# Side-chain changes in a minibinder against a nicotinamidase-related amidase

The target is a nicotinamidase-related amidase from Eubacteriales.

Target sequence: MLIKAENTAAIIVDVQEKLMPAMFNQEEVEKNVNRLVAGLKLLEVPMIVTQQYTKGIGMTIPSVIETFGDDFSYMEKTSFGVYGEAPIKEAIDGLGKKNIIVCGTETHVCVLQTCIQLKEAGYQPILVTDAAGSRHAEDRKFGIKRAIQEGVIVTTYEALLFELMGGSTCPVFRQISKIVK

Starting binder sequence: NSSGASPATIARMARELKRILQYMLANRKHFGLSKGQIKLIKIIIKALSKGNATMKKLKAFVRNAAAIWPYAKNKENVPEGRKLKALTREILSQ

Predicted structure:
């Protein structure tokens, strides 16, 4: 079944100042997280931003903060999977969406554990692979393989945005087309 | 609590929050603020300058400000810290 915007929320996981420079695919992840967030804003998909141990790992990176604009807020966690942090779990459950887009860092740790936790809780997690990063390529590769094994939908940021639009009659089609070019 | 705040009360709280954030920004090197914290402060100041913040937005903005301040350097006995704490309590009680 195709993923529809009205049934979808997103979690932007730990795209933080001290993590991102260490990601082997940092430039791609930063670019694609920003493009994904911009598109999801246009589609009015609700989003939750998480930060692991902000004091030690820093804020969400400036470009992502800017893309959110004055809508930016974050929820802090010390658990690896976001659903293991009670206030974040309550926020996710309160959105009332079946499909949960997941992106950010690290693919094989917080992102993967979040996807597995969501699947166990009855959600359909959707991992945006080109908006997910790890320090090492092998960790990312096997994080994605494990997610697939657990029944997580995997996709790319462009494929997902087009799926959510459904067609060129979508009111934001031209705006999203410009983002992906 | 109920959201009984008048438009005038909302405008006052927004002005006070903006003033505190402008002070933090002006002294960002003294307080050791990160690039991300500076960016967020600038975004909130710009939004507050429009003069049309809703109570929902104001709560979100003050939570962000309150999350930055505990990690600031050299903040002991700075009056703006006490003002932020009091304002946070007032805004979130609405």
């Amino acid at each position: 079944m195709l993923i529809k915007a009205e049934n979808t929320a997103a979690i932007i996981v730990d795209v933080q100042e001290k993590l991102m420079p260490a990601m082997f695919n940092q430039e791609e992840v930063e670019k694609n997280v920003n493009r994904l967030v911009a598109g999801l804003k246009l589609l009015e998909v609700p989003m939750i931003v998480t930060q692991q141990y902000t004091k030690g790992i820093g804020m969400t990176i400036p470009s992502v903060i800017e893309t959110f604009g004055d809508d930016f807020s974050y929820m802090e966690k010390t658990s690896f999977g976001v659903y293991g942090e009670a206030p974040i779990k309550e926020a996710i459950d309160g959105l009332g969406k079946k499909n949960i887009i997941v992106c950010g860092t690290e693919t094989h740790v917080c992102v993967l554990q979040t996807c597995i936790q969501l699947k166990e809780a009855g959600y359909q997690p959707i991992l945006v692979t080109d908006a997910a990063g790890s320090r090492h390529a092998e960790d990312r590769k096997f994080g994605i393989k494990r997610a697939i094994q657990e029944g997580v939908i995997v996709t790319t940021y462009e494929a997902l945005l087009f799926e959510l639009m459904g067609g060129s009659t979508c009111p934001v089609f031209r705006q999203i087309s410009k983002i992906v070019k | 609590n109920s959201s009984g705040a008048s438009p005038a009360t909302i405008a006052r709280m927004a002005r006070e929050l903006k003033r505190i954030l402008q002070y933090m920004l002006a002294n960002r090197k003294h307080f050791g603020l990160s690039k991300g914290q500076i960016k967020l402060i600038k975004i909130i100041i710009k939004a507050l300058s429009k003069g049309n913040a809703t109570m929902k937005k104001l709560k979100a903005f003050v939570r962000n400000a309150a999350a930055i301040w505990p990690y600031a350097k050299n903040k002991e006995n700075v009056p703006e810290g006490r003002k932020l704490k009091a304002l946070t309590r007032e805004i979130l009680s609405q």

All structures and outcomes here are computed rather than measured, with binding predicted from a model's score for the interface.

## 1. P70->K

The change P70->K, in the binder's third helix, gives a variant far superior to the start by the score. The starting binder cannot be placed reliably on the target, whereas the variant docks with K70 forming a salt bridge to target E76. The gain may reflect both this charge pairing and the removal of a proline, which tends to distort helices. The variant becomes the baseline, the design on which further changes are made.

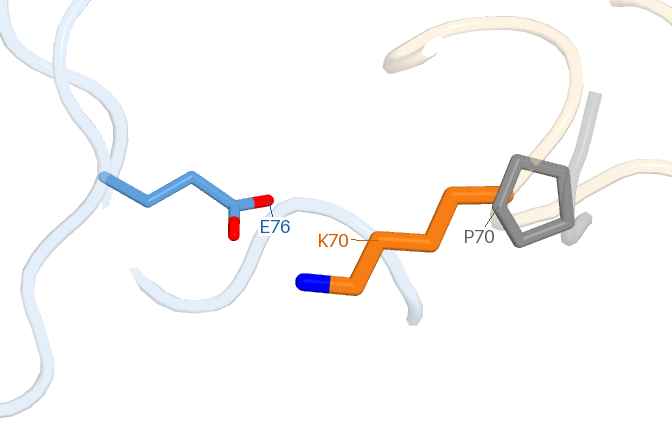
Binder P70->K is shown beside target E76, with the old side chain gray, the new one orange and the target blue. Here and below, any dashes link polar atoms that lie close in one sampled model; the discussion ignores those that don't recur across predictions.

## 2. G36->E

With G36->E in the second helix, the binder is far inferior to the baseline by the score. The backbone of G36 hydrogen-bonds to target E17, but the variant has no dependable docking arrangement. Glutamate probably crowds this close approach and brings a negative charge toward an acidic partner. G36 stays.

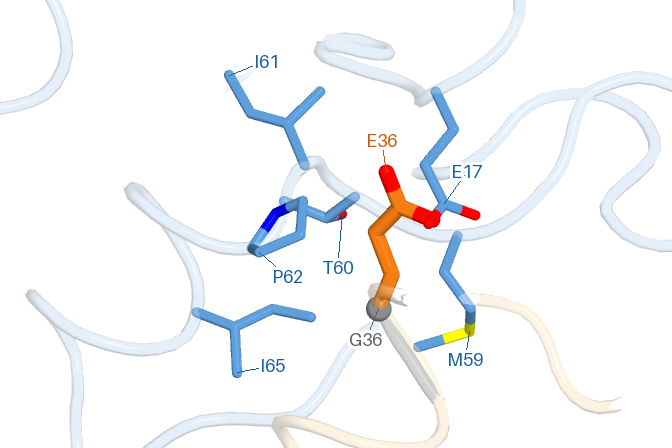
The G36->E variant is overlaid on the baseline pose, near target E17, M59, T60, I61, P62 and I65.

## 3. Y71->F

By the score, Y71->F in the third helix is inferior to the baseline. Binder Y71 rests against target T54, K55 and E76 and hydrogen-bonds to E76, while phenylalanine keeps only the K55 contact. The missing hydroxyl accounts for the lost hydrogen bond, which may also help hold the ring against T54. Tyrosine is retained.

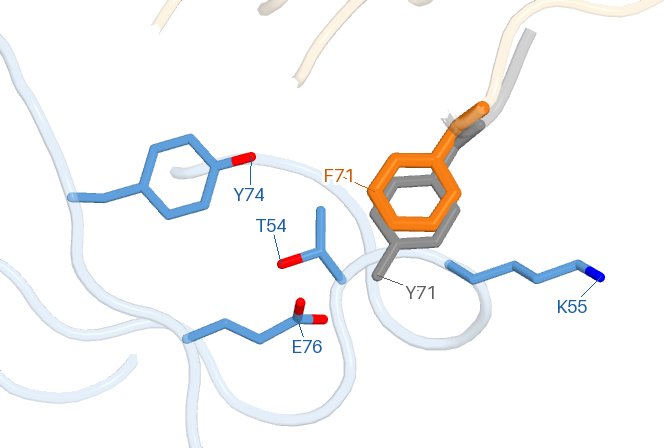
Binder Y71->F appears with target T54, K55, Y74 and E76.

## 4. N64->Y

N64->Y, also in the third helix, proves far inferior by the score. Binder N64 makes a hydrogen bond to the backbone of target F72, and with tyrosine the binder's placement becomes uncertain. A backbone partner has little freedom to adjust, so a much longer side chain is unlikely to reproduce the bond. The baseline keeps N64.

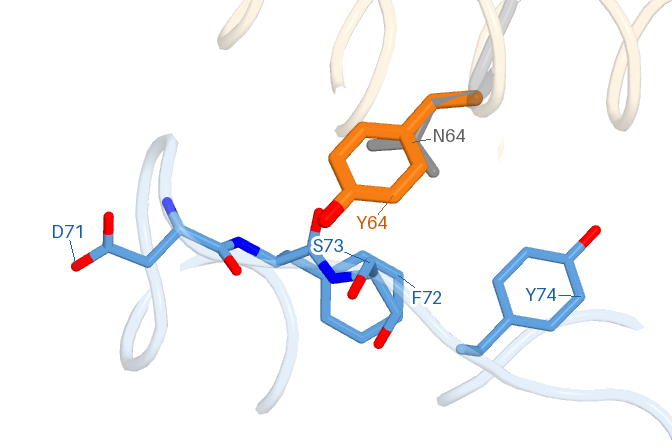
The N64->Y variant is superimposed on the baseline pose beside target D71, F72, S73 and Y74.

## 5. A60->R

The third-helix change A60->R is superior by the score and is carried forward. Alanine has no persistent contact with the target. Arginine reaches an acidic target loop, where it hydrogen-bonds to the D70 backbone, lies against D71 and S73, and forms a salt bridge with D71.

Binder K57 gives up its own bond to the D70 backbone and its bridge to D71, and binder A67 loses its packing against target Y74. Arginine thus partly takes over existing interactions, and its broad, charged guanidinium group may engage this loop better than lysine does from position 57.

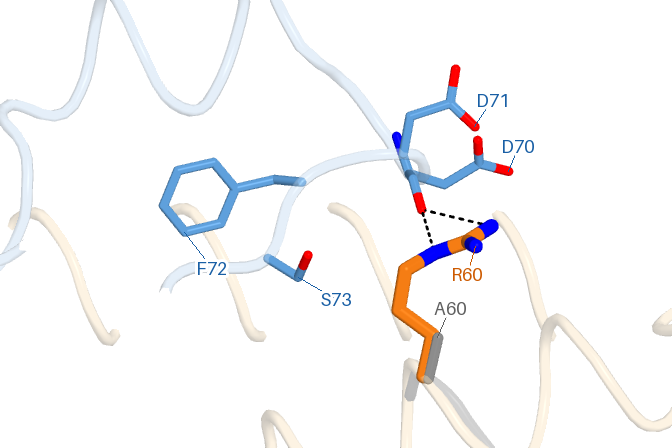
Binder A60->R is drawn with target D70, D71, F72 and S73.

## 6. H30->K

H30->K, in the first helix, leaves the score essentially level. Neither histidine nor lysine makes a lasting target contact here, which probably explains the tolerance. The backbone hydrogen bond from binder K35 to target E17 disappears without evident cost. The change is not adopted.

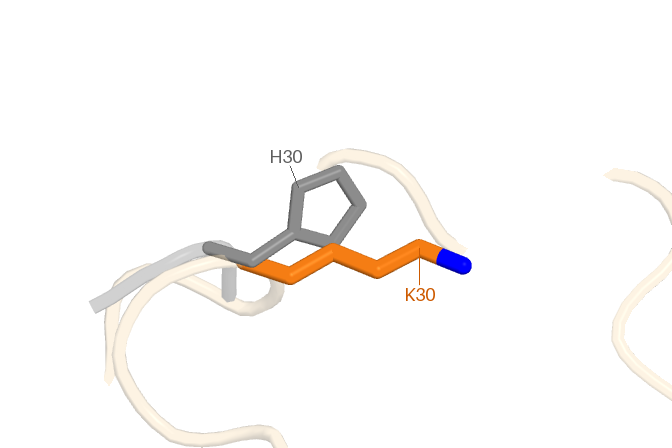
Binder H30->K is shown with no target residue near enough to draw.

## 7. K35->Y

The variant carrying K35->Y, at the start of the second helix, is inferior by the score. The K35 backbone bonds to target E17, whereas tyrosine only grazes target E17 and P62. Elsewhere, binder K39 loses contact with P62, while binder A67 and Y71 gain packing against target Y74 and E76, respectively. Since the preceding variant loses the same E17 bond harmlessly, a shift in how the binder sits is the likelier cause. K35 remains.

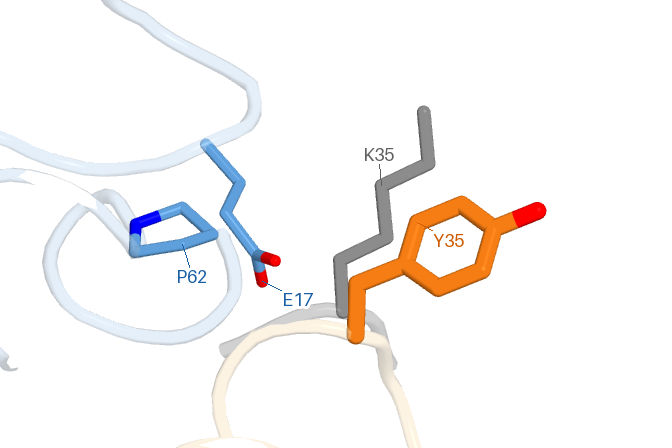
Binder K35->Y is seen alongside target E17 and P62.

## 8. I43->S

Introducing I43->S into the second helix makes the binder far inferior by the score. Binder I43 nestles against target I65, G69 and D70, and the serine variant finds no reliable position. Small and polar, serine presumably cannot replace the nonpolar surface that isoleucine buries there. The change is dropped.

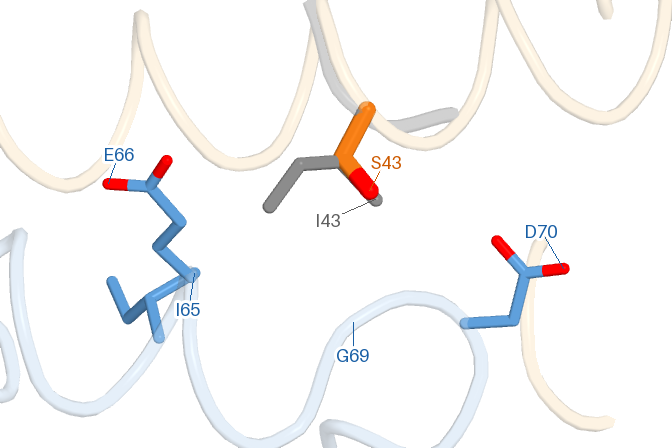
Binder I43->S is pictured with target I65, E66, G69 and D70.

## 9. K57->R

K57->R, in the third helix, scores on a par with the baseline. Binder K57 now forms a salt bridge with target D70, and arginine does the same. Either positive side chain appears adequate, and the baseline keeps lysine.

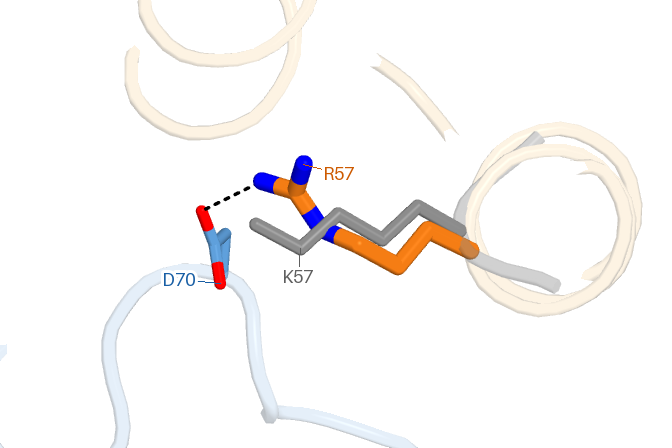
Binder K57->R is shown next to target D70.

## 10. K39->M

The score is about the same after K39->M in the second helix. Binder K39 lies along target P62, I65 and E66 and forms a salt bridge with E66. Methionine preserves the packing without the charge, suggesting that much of lysine's contribution comes from its hydrocarbon stem. The baseline is unchanged.

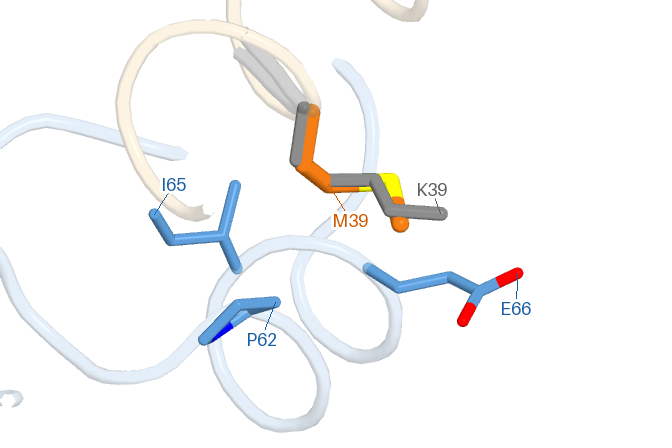
Binder K39->M appears beside target P62, I65 and E66.

## 11. N64->V

N64->V yields a variant far inferior by the score. The third helix loses the asparagine that bonds to the backbone of target F72, and no convincing complex emerges. Valine is close to asparagine in size, but its side chain cannot hydrogen-bond. Together with the tyrosine result, this points to a need for a compact polar group, and N64 is kept.

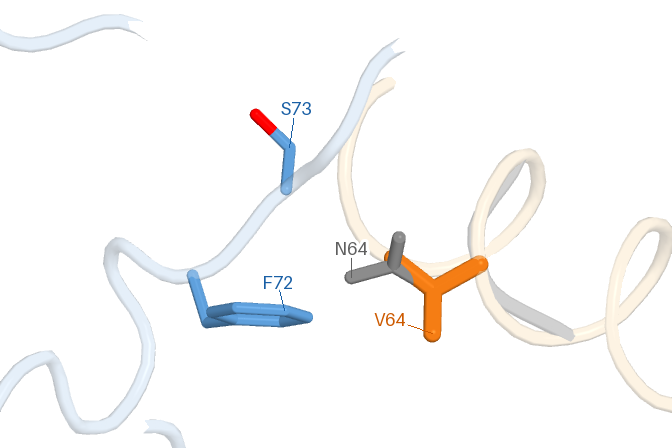
The N64->V variant is laid over the baseline pose near target F72 and S73.

## 12. F61->D

Far inferior by the score is the variant with F61->D, in the third helix. Binder F61 presses against target D70, whereas aspartate holds no consistent contact. Binder A47 also loses its packing against D70, K57 its salt bridge to D70, and K35 its backbone bond to target E17. Repulsion from the acidic loop is a plausible cause, and removing the ring may also loosen the binder's own helical packing. F61 stays.

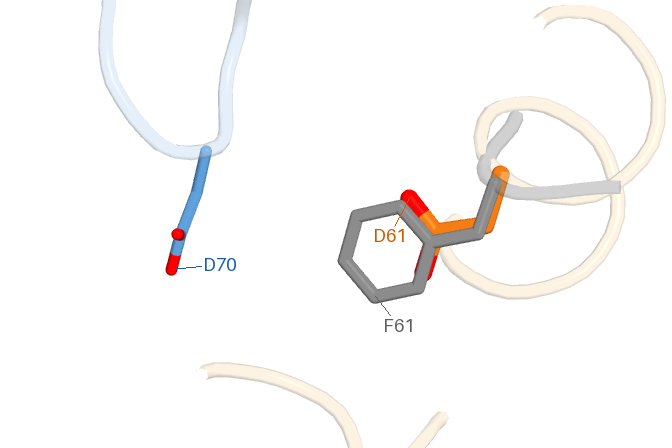
Binder F61->D is drawn with target D70.

## 13. Y71->R

Y71->R is inferior to the baseline by the score. In this baseline, binder Y71 contacts target T54 and K55 and hydrogen-bonds to E76. Arginine keeps the K55 contact and forms a salt bridge with E76, but the T54 packing goes, as does the bond from binder K35 to target E17. Both replacements tried here lose T54, so tyrosine's combination of ring and hydroxyl seems to fit better than a bare ring or a charge. Y71 is retained.

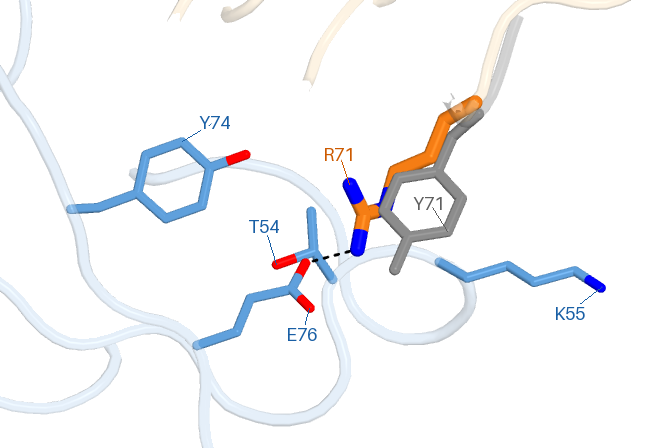
Binder Y71->R is shown among target T54, K55, Y74 and E76.

## 14. I43->Y

With I43->Y, the variant is far inferior by the score. Isoleucine's fit against target I65, G69 and D70 gives way to an uncertain placement of the whole binder. Tyrosine is probably too bulky where serine is too small, and both add a hydroxyl, so the site appears to prefer a medium-sized aliphatic group. I43 remains.

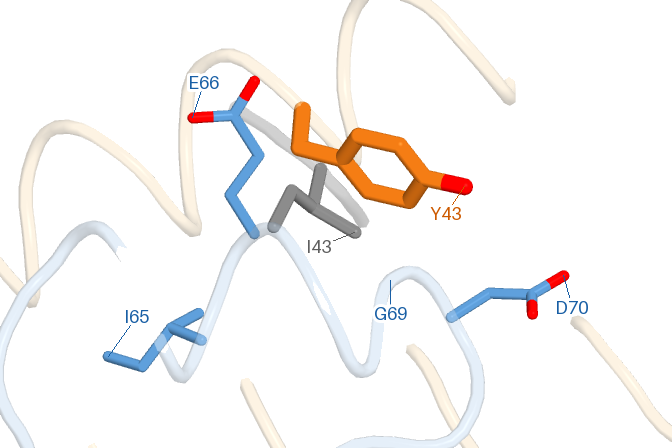
Binder I43->Y is seen with target I65, E66, G69 and D70.

## 15. A67->G

A67->G, in the third helix, is superior by the score and enters the baseline. Alanine and glycine both only brush target Y74, so the local contacts do not explain the gain. Farther along the helix, binder K70 recovers its salt bridge with target E76, which is not maintained in the preceding baseline, and binder Y71 again packs against E76. Removing the methyl group may let this part of the helix settle closer, outweighing glycine's usual cost to helix stability.

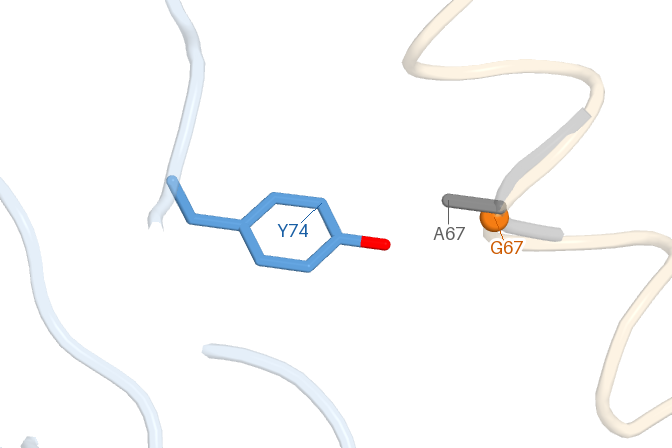
Binder A67->G is pictured beside target Y74.

## The best design and what the target favors

The best design combines P70->K, A60->R and A67->G and is far superior to the start by the score, with a confidently predicted interface.

Final binder sequence: NSSGASPATIARMARELKRILQYMLANRKHFGLSKGQIKLIKIIIKALSKGNATMKKLKRFVRNAAGIWKYAKNKENVPEGRKLKALTREILSQ

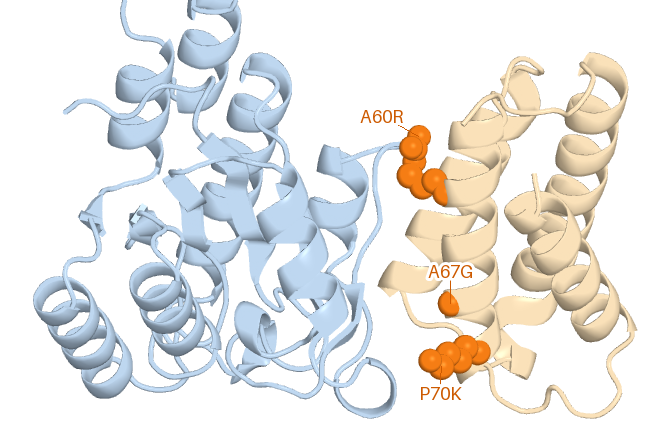
The final complex is shown with the target pale blue, the binder pale orange and the side chains that differ from the start as orange spheres.

The predictions favor an interface carried by the binder's second and third helices. On the second, they favor glycine at 36, whose backbone joins binder S34 and K35 in hydrogen bonding to target E17, and isoleucine at 43 against target I65, G69 and D70. Position 39 accepts a long side chain with or without a positive charge. Binder Q37 contacts target M59, and binder L40 contacts target I65 and F72, though neither position is varied.

On the third helix, the predictions favor positive residues facing target D70 and D71, with lysine or arginine at 57 and arginine at 60. They also favor phenylalanine at 61, asparagine at 64 for the target's F72 backbone, and glycine over alanine at 67. Lysine at 70 and tyrosine at 71 together engage target E76.

The predictions disfavor acidic residues at binder positions 36 and 61, which face acidic target residues, along with proline at 70, tyrosine at 35, and phenylalanine or arginine at 71. At 43 and 64, they argue strongly against adding bulk or switching polarity.